The target is an SRPBCC family protein: MTTVVSRWGEHGARPTPLPANTALFAELEAAESILVTCDPLAAWTLAADIPRVGEFSPECVSARWIGSTPGPRAGARFEGTNRKVDDSDEYIWTRPGTVVLADVGRSFGFVVGDRYRGAPASHWVYTFTHTESNICRIDLTFHHVPDGLTGLRLAADEDPAHAVEIVAARMAELRAGMQTTLAAMKTTLEDR

The starting nanobody, numbered sequentially along its chain: QVQLQESGGGLVQPGGSLRLSCAASGSIFNFDFLGWYRQPPGKQREWVATIAIAYVTFYADSVKGRFAISRDNAKNTVYLQMNDLKPEDTAVYYCNAWRPGQNSWGQGTQVTVSS

Backbone model:
Amino acid sequence: MTTVVSRWGEHGARPTPLPANTALFAELEAAESILVTCDPLAAWTLAADIPRVGEFSPECVSARWIGSTPGPRAGARFEGTNRKVDDSDEYIWTRPGTVVLADVGRSFGFVVGDRYRGAPASHWVYTFTHTESNICRIDLTFHHVPDGLTGLRLAADEDPAHAVEIVAARMAELRAGMQTTLAAMKTTLEDR
Amino acid sequence: QVQLQESGGGLVQPGGSLRLSCAASGSIFNFDFLGWYRQPPGKQREWVATIAIAYVTFYADSVKGRFAISRDNAKNTVYLQMNDLKPEDTAVYYCNAWRPGQNSWGQGTQVTVSS
């Protein structure tokens, strides 16, 4: 097994996104939701506890707050470490994150930066909606930033003949990972 | 879908300043991301700056320290203050507004920095 490590900021100049793929990424989104027997504040507090993301996410195995702004607040920065095994190779990569929304008990959102200089590449938002009888709906939304240089955009741009298939496969994987994350959070929130 | 209209472009000498405005036809209070992009002559569109709903800002390296993005939700307007302009800032500048289910672009305003 070969382990490939990619740390953000250790790459060359930021490439220009391939124009032929612009339409494919212009409105690329995913959303998943779950109902949890909990108070919205409890759900918000768990989602905003970035260092715990590795307990729930199948891909992001750890994260830590960085810089001087205490999290979880707007402007707070973190670094996530992601892992994936593909064929018998292990891929580990880091990405910077910035909290852009921290409305306690209602929403928590962050931007994930690209591998080059951390320019916005994707947007993630949790929304917490109080329903009847101690039920919270948790919505998790992913949005690909239009010219964002995610690993997905780079893969599609390197193989434009198969870009549609590459995007479809990754989005299916992403939605499954979002469902797994929400289910793990539900288990945690509903345990005493 | 909200409509966006940029203004404030024009001809300016190197070292000069311009302020671009982007007026929205409806409320922008709940747009998660507002941004500016530019397309230099003969080149592809490139990202310039973004401001999030909680006023967190992001800038391309080429404009950091010279440009400032802001939003005025009461006026449904996003701004780009451009200082210390250089010939390489010459481009058509586009406004972008995003929220779940809606991704809107303006028609652009020309900025020309004469050498």
């Amino acid at each position: 097994m070969t382990t490939v490590v990619s740390r953000w900021g250790e790459h060359g100049a930021r490439p220009t996104p391939l124009p032929a793929n612009t339409a494919l990424f212009a409105e690329l989104e995913a959303a998943e939701s779950i109902l949890v027997t909990c108070d919205p504040l409890a759900a918000w507090t768990l989602a905003a506890d970035i260092p715990r993301v590795g307990e729930f996410s199948p891909e992001c195995v750890s994260a830590r707050w960085i810089g001087s702004t205490p999290g979880p607040r707007a402007g707070a920065r973190f670094e996530g470490t992601n892992r994936k095994v593909d064929d018998s190779d292990e891929y580990i990569w880091t990405r910077p994150g910035t909290v852009v929304l921290a409305d306690v008990g209602r929403s928590f959102g962050f931007v994930v930066g690209d591998r080059y200089r951390g320019a916005p590449a994707s947007h993630w938002v949790y929304t917490f909606t109080h329903t009847e009888s101690n039920i919270c709906r948790i919505d998790l939304t992913f949005h690909h930033v239009p010219d964002g240089l995610t690993g997905l955009r780079l893969a599609a741009d390197e193989d434009p003949a198969h870009a549609v298939e590459i995007v479809a496969a990754r989005m299916a994987e992403l939605r499954a990972g979002m469902q797994t994350t929400l289910a793990a959070m539900k288990t945690t929130l509903e345990d005493r | 879908q909200v409509q966006l209209q940029e203004s404030g472009g024009g001809l300016v000498q190197p070292g000069g300043s311009l302020r671009l405005s982007c007026a929205a036809s409806g409320s922008i209070f709940n747009f998660d991301f507002l941004g500016w992009y530019r397309q230099p002559p003969g080149k592809q569109r490139e990202w310039v700056a973004t401001i999030a709903i909680a006023y967190v800002t992001f800038y391309a390296d080429s404009v950091k320290g010279r440009f400032a993005i802001s939003r005025d939700n009461a006026k449904n307007t996003v701004y780009l203050q451009m200082n210390d302009l250089k010939p390489e800032d010459t481009a058509v500048y586009y406004c972008n507004a995003w929220r779940p289910g809606q991704n809107s672009w303006g028609q652009g305003t020309q900025v020309t920095v004469s050498s």

All structures here are predicted, and every effect on binding is computed from them rather than measured.

## Design 1: F33S

What F33S does to predicted binding is leave it about as it is. The binder's F33, in CDR1, lies against target V100, V111 and H123, whereas serine makes no lasting contact. The binder shifts, losing its D61 salt bridge to target R117 but gaining contacts with target P120, V145 and P146, which may offset the losses. The starting sequence remains the reference.

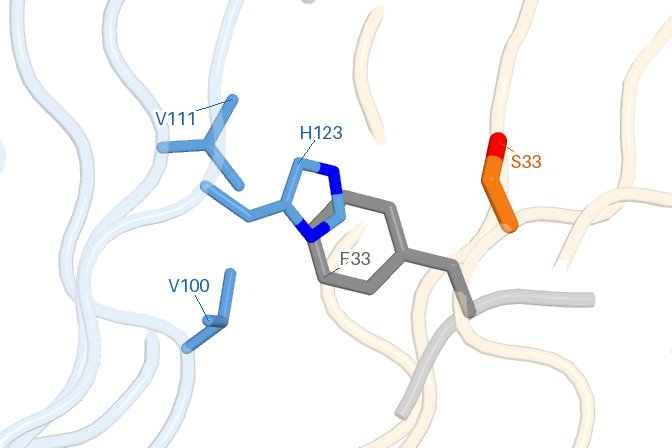
F33S, with the old side chain in gray, the new one in orange, and target V100, V111 and H123 in blue. Each close-up shows one of several predicted models, with close polar atoms joined by dashes; the text follows the consensus of the predictions, so the two can differ.

## Design 2: D32V

The D32V substitution greatly enhances predicted affinity. The aspartate in CDR1 only grazes target V125, while valine settles against it, presumably because a nonpolar side chain suits that neighbor better than a carboxylate. CDR3 gains contacts too: binder W98 with target E29 and T141, and binder P100 with target V125. D32V is carried forward as the new reference.

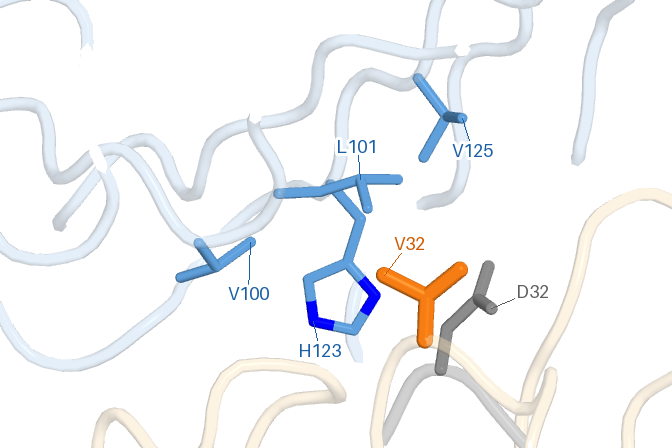
D32V beside target V100, L101, H123 and V125.

## Design 3: W98Y

With W98Y, the binder is expected to hold far more loosely than the reference. This CDR3 tryptophan hydrogen-bonds to target E29 and spreads across E29, H123, V125, T141 and H143. Tyrosine keeps only H143, and binder V32 and P100 lose their contacts as well. The broader indole seems to seat this whole region, and it stays.

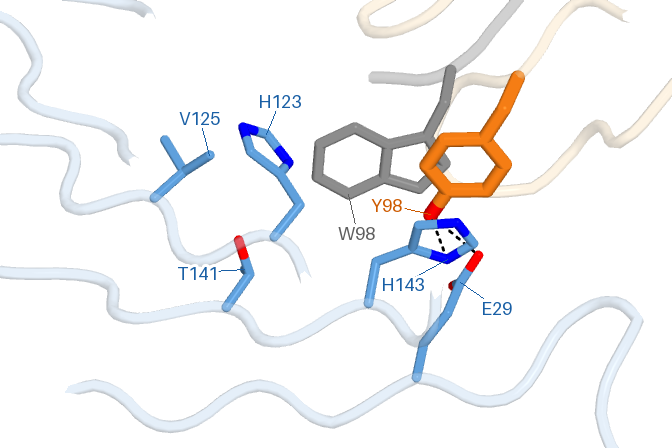
W98Y among target E29, H123, V125, T141 and H143.

## Design 4: P100T

Taken on its own, P100T appears to strongly disfavor binding in the model. The CDR3 proline rests on target V125 and T141, while threonine merely brushes target H143. The binder repositions, and despite some new contacts, its V32, F33 and I53 come away from target V125, V100 and L101, respectively. Proline may both supply nonpolar surface and fix the loop's shape, and the reference keeps it.

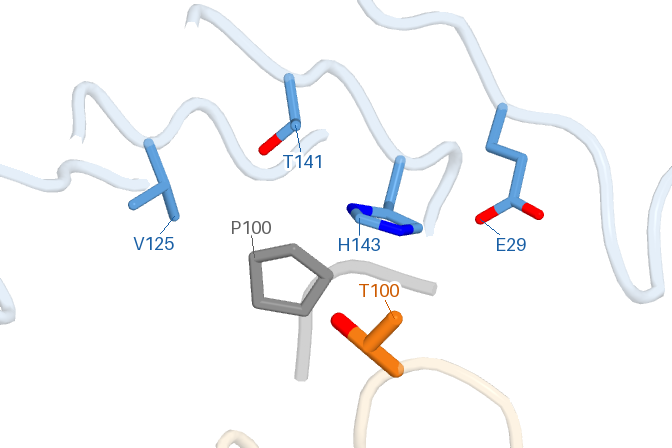
P100T near target E29, V125, T141 and H143.

## Design 5: I53K

The effect of I53K on computed binding is to weaken it. Both side chains at this CDR2 position touch target L101, though a flexible, charged lysine is probably a poorer partner for leucine. Farther away, binder R45 loses its salt bridge to target D147, and binder W47 gains a backbone hydrogen bond to D147 while leaving target A119. Isoleucine is retained.

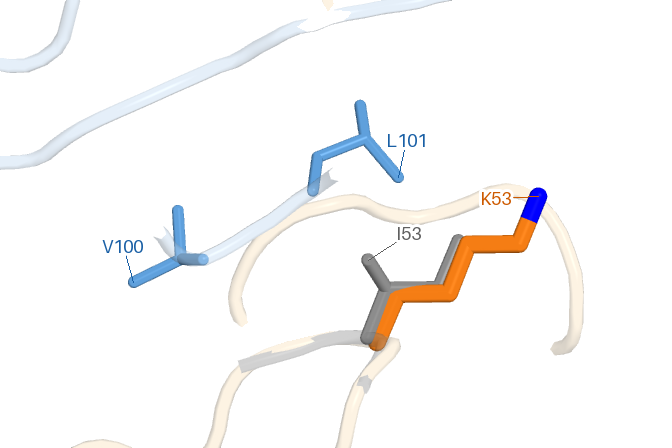
I53K next to target V100 and L101.

## Design 6: P100R

The P100R substitution sharply reduces predicted affinity. Arginine forms a salt bridge with target E29, but gives up proline's contacts with target V125 and T141. Binder W98 also loses its hydrogen bond to E29, and binder V32 leaves V125. The new ion pair apparently cannot pay for the arrangement it disrupts, and it is not adopted.

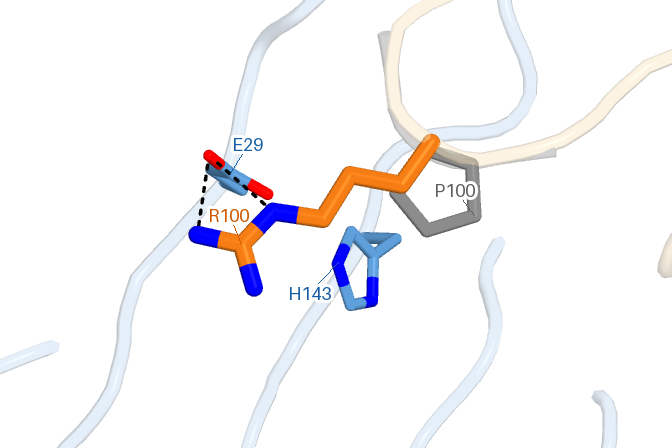
P100R with target E29 and H143, the old binder superimposed on the new pose.

## Design 7: G101H

G101H gives a binder predicted to be much weaker than the reference. The backbone at this CDR3 position hydrogen-bonds to target E29 with either residue, and the only contact lost is the close fit of binder W98 against E29. That hardly explains so large a drop, though the loop may need glycine's small size or backbone freedom. Glycine stays.

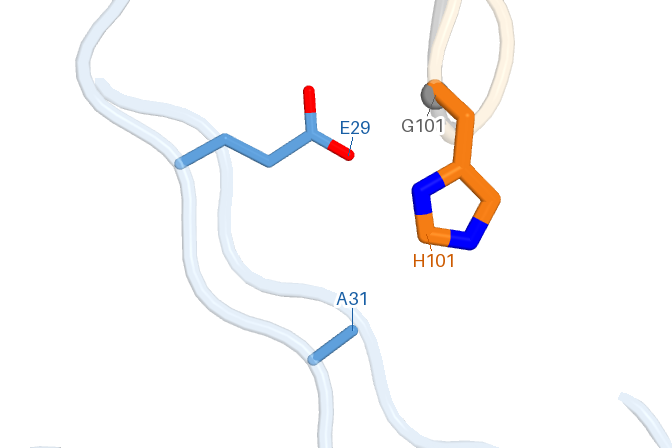
G101H alongside target E29 and A31.

## Design 8: V32A

By itself, V32A appears to work heavily against modelled binding. Valine reaches from CDR1 to target V125, whereas alanine has no persistent partner. Since alanine also lacks the original aspartate's charge, valine's advantage probably depends on filling space as well. The reference keeps V32.

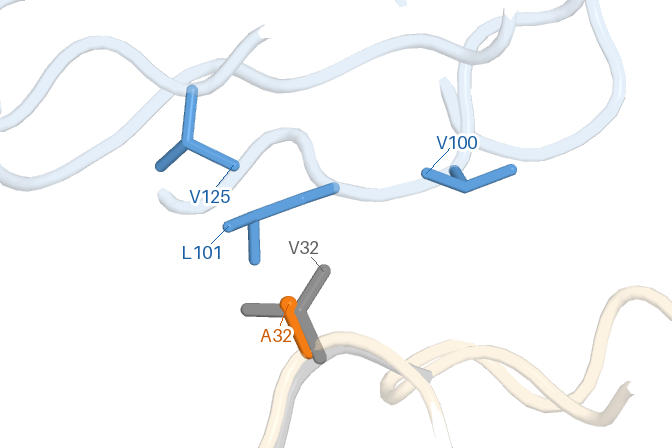
V32A facing target V100, L101 and V125.

## Design 9: N103R

What N103R does to predicted binding is weaken it. Like the CDR3 asparagine it replaces, arginine hydrogen-bonds to the backbone of target A26, and it also leans on target E27. No contact is lost, so the contacts do not explain the decline. The substitution is dropped.

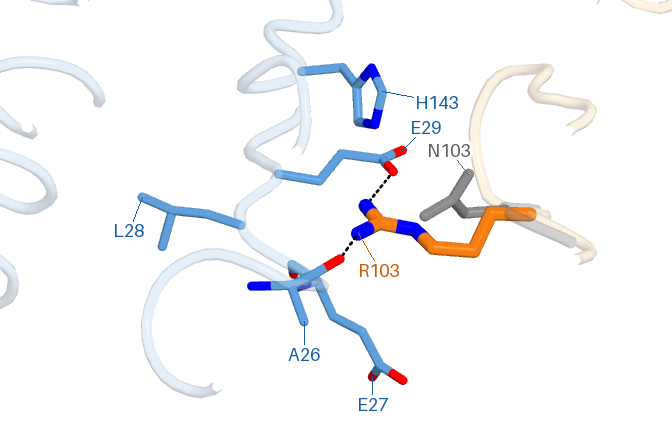
N103R with target A26, E27, L28, E29 and H143.

## Design 10: F58T

The F58T substitution greatly lowers computed affinity. The phenyl ring in CDR2 covers a largely nonpolar patch formed by target T98, V100, V111 and P120. Threonine holds on to none of it, presumably being too short, and a new contact between binder V56 and target G75 does not compensate. F58 is kept.

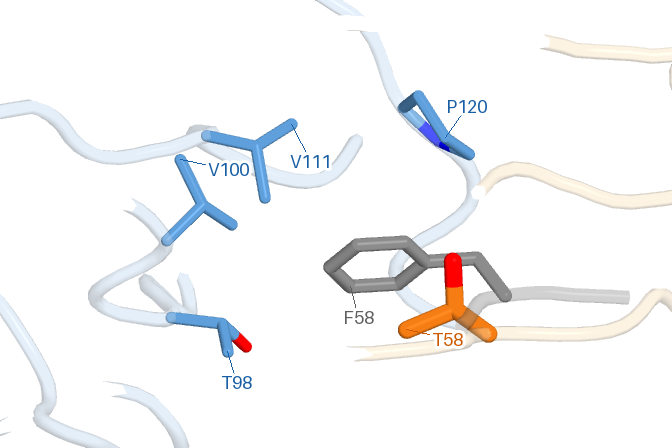
F58T opposite target T98, V100, V111 and P120.

## Design 11: F58Y

The F58Y variant is expected to bind far less tightly than the reference. Tyrosine preserves the ring's contacts with target T98, V111 and P120, losing only V100. The penalty is large for so small a visible change, and may reflect the cost of fitting a hydroxyl against nonpolar surface. The reference is unchanged.

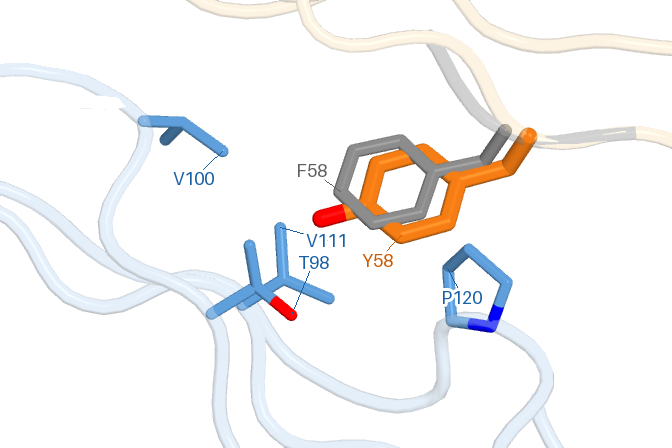
F58Y at the patch formed by target T98, V100, V111 and P120.

## Design 12: G101Y

Taken alone, G101Y appears highly unfavorable to predicted binding. Tyrosine lies against target E29, but glycine's backbone hydrogen bond to that residue disappears. Binder W98 no longer fits closely against E29, and binder P100 lifts off target V125 and T141. Together with histidine, this suggests that a bulky residue here disturbs the seating of CDR3. Glycine is retained.

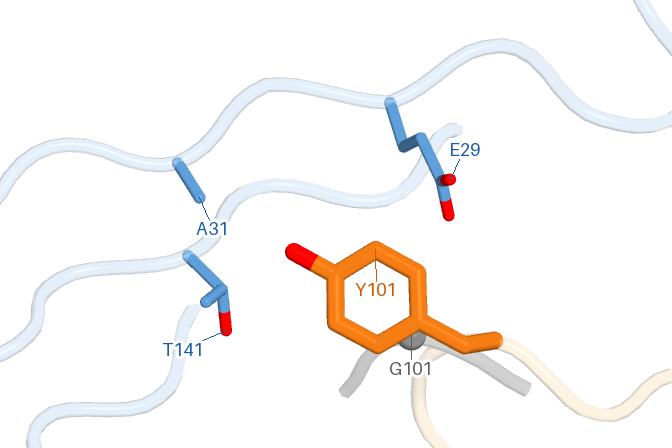
G101Y near target E29, A31 and T141.

## Design 13: P100V

P100V weakens modelled binding, though less severely than threonine or arginine. Where proline sits on target V125 and T141, valine only skims T141. Binder V32 loses V125, and binder W98 has less contact with target E29 and H123. Nonpolar character may recover part of proline's contribution, but the ring seems to matter, and proline stays.

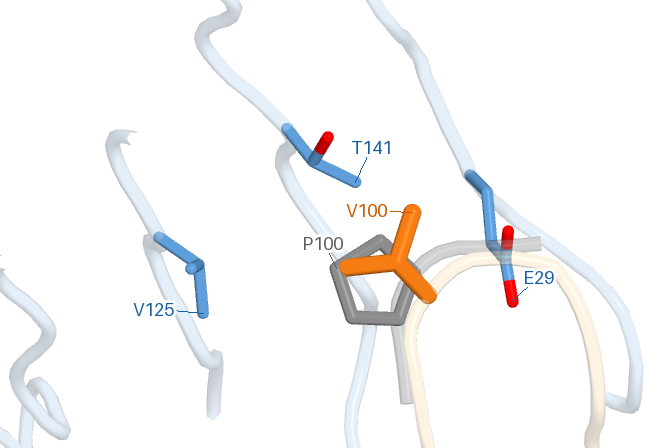
P100V beside target E29, V125 and T141.

## Design 14: V32T

The V32T substitution steeply reduces expected affinity. Threonine has nearly the shape of valine, with a hydroxyl replacing a methyl, yet it makes only glancing contact with target V125. No other contact changes. With aspartate and alanine, this argues that the position needs both bulk and nonpolar character, and valine remains.

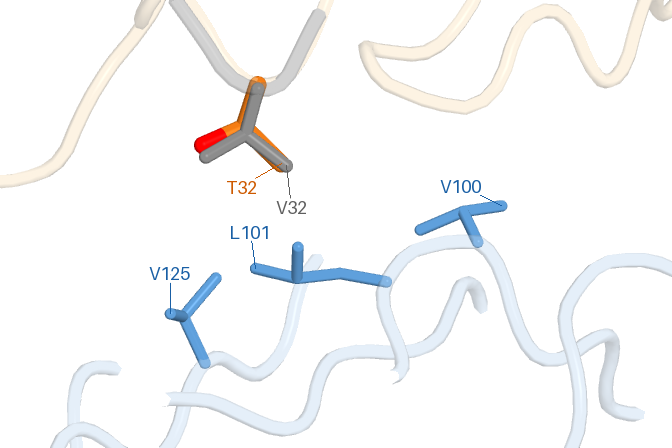
V32T with target V100, L101 and V125.

## Design 15: F33V

With F33V, the binder is predicted to hold more tightly than the reference. Valine keeps this CDR1 position's contact with target H123 and gives up target V100 and V111, so the contacts alone do not explain the gain. Serine was neutral in the starting background, which suggests that the ring is dispensable, and a compact nonpolar group may simply fit more easily. F33V joins D32V in the new reference.

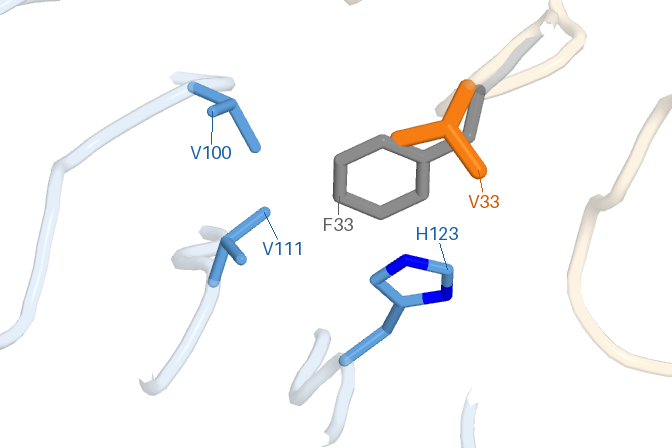
F33V next to target V100, V111 and H123.

## Design 16: W98R

On its own, W98R appears to be very damaging to computed binding. Tryptophan hydrogen-bonds to target E29 and also contacts H123, V125, T141 and H143. With arginine, the binder cannot be placed reliably, so there are no new contacts to interpret. As with tyrosine, losing the broad indole surface is a plausible cause, and W98 is kept.

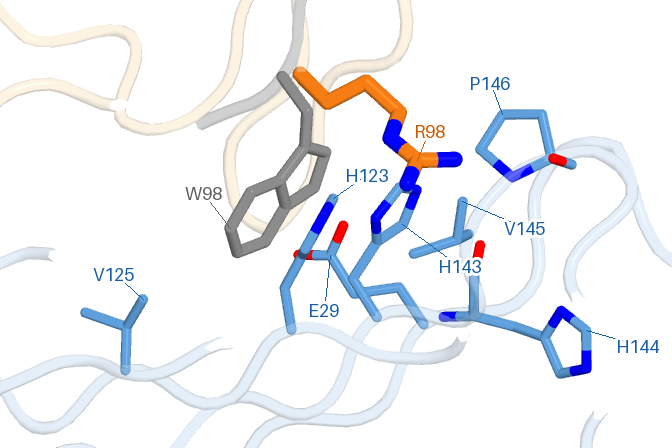
W98R superimposed on the earlier design's pose, with target E29, H123, V125 and H143 through P146.

## The resulting design

The best design overall is D32V/F33V, with a confidently modelled interface and far better predicted binding than the start.

Its sequence: QVQLQESGGGLVQPGGSLRLSCAASGSIFNFVVLGWYRQPPGKQREWVATIAIAYVTFYADSVKGRFAISRDNAKNTVYLQMNDLKPEDTAVYYCNAWRPGQNSWGQGTQVTVSS

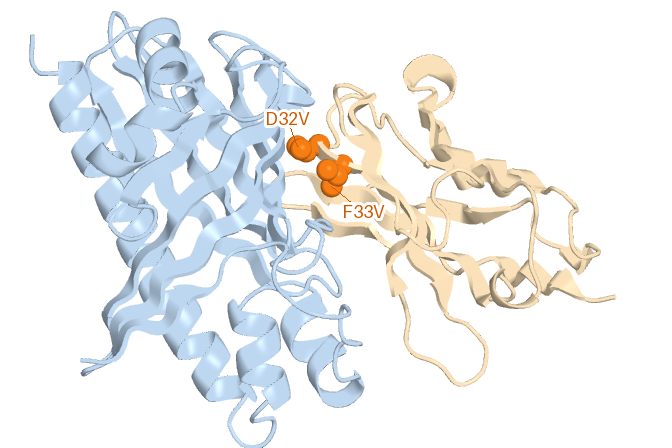
The whole final complex, with the target in pale blue, the binder in pale orange and the D32V/F33V side chains as orange spheres.

## What this target wants from a binder

The predictions favor close, largely nonpolar contact with the strand surface around target H123, V125 and T141. In the binder's CDR1, that means valine at 32, where charged, polar or smaller residues do much worse, and a compact valine at 33. In CDR3, they favor tryptophan at 98 to span this surface and hydrogen-bond to target E29, proline at 100 against target V125 and T141, and glycine at 101 with its backbone bonded to E29.

In CDR2, the models prefer phenylalanine at 58 over target T98, V100, V111 and P120, and isoleucine at 53 against target L101. Around these, the best design keeps N103 bonded to the backbone of target A26, along with framework salt bridges from R45 to target D147 and D61 to target R117, although no substitution tests those bridges directly.

The predictions argue against replacing binder W98 or P100, putting bulk at 101, and shortening or hydroxylating F58. They also disfavor lysine or arginine at each position tried (53, 98, 100 and 103), even where the new side chain reaches an acidic target residue.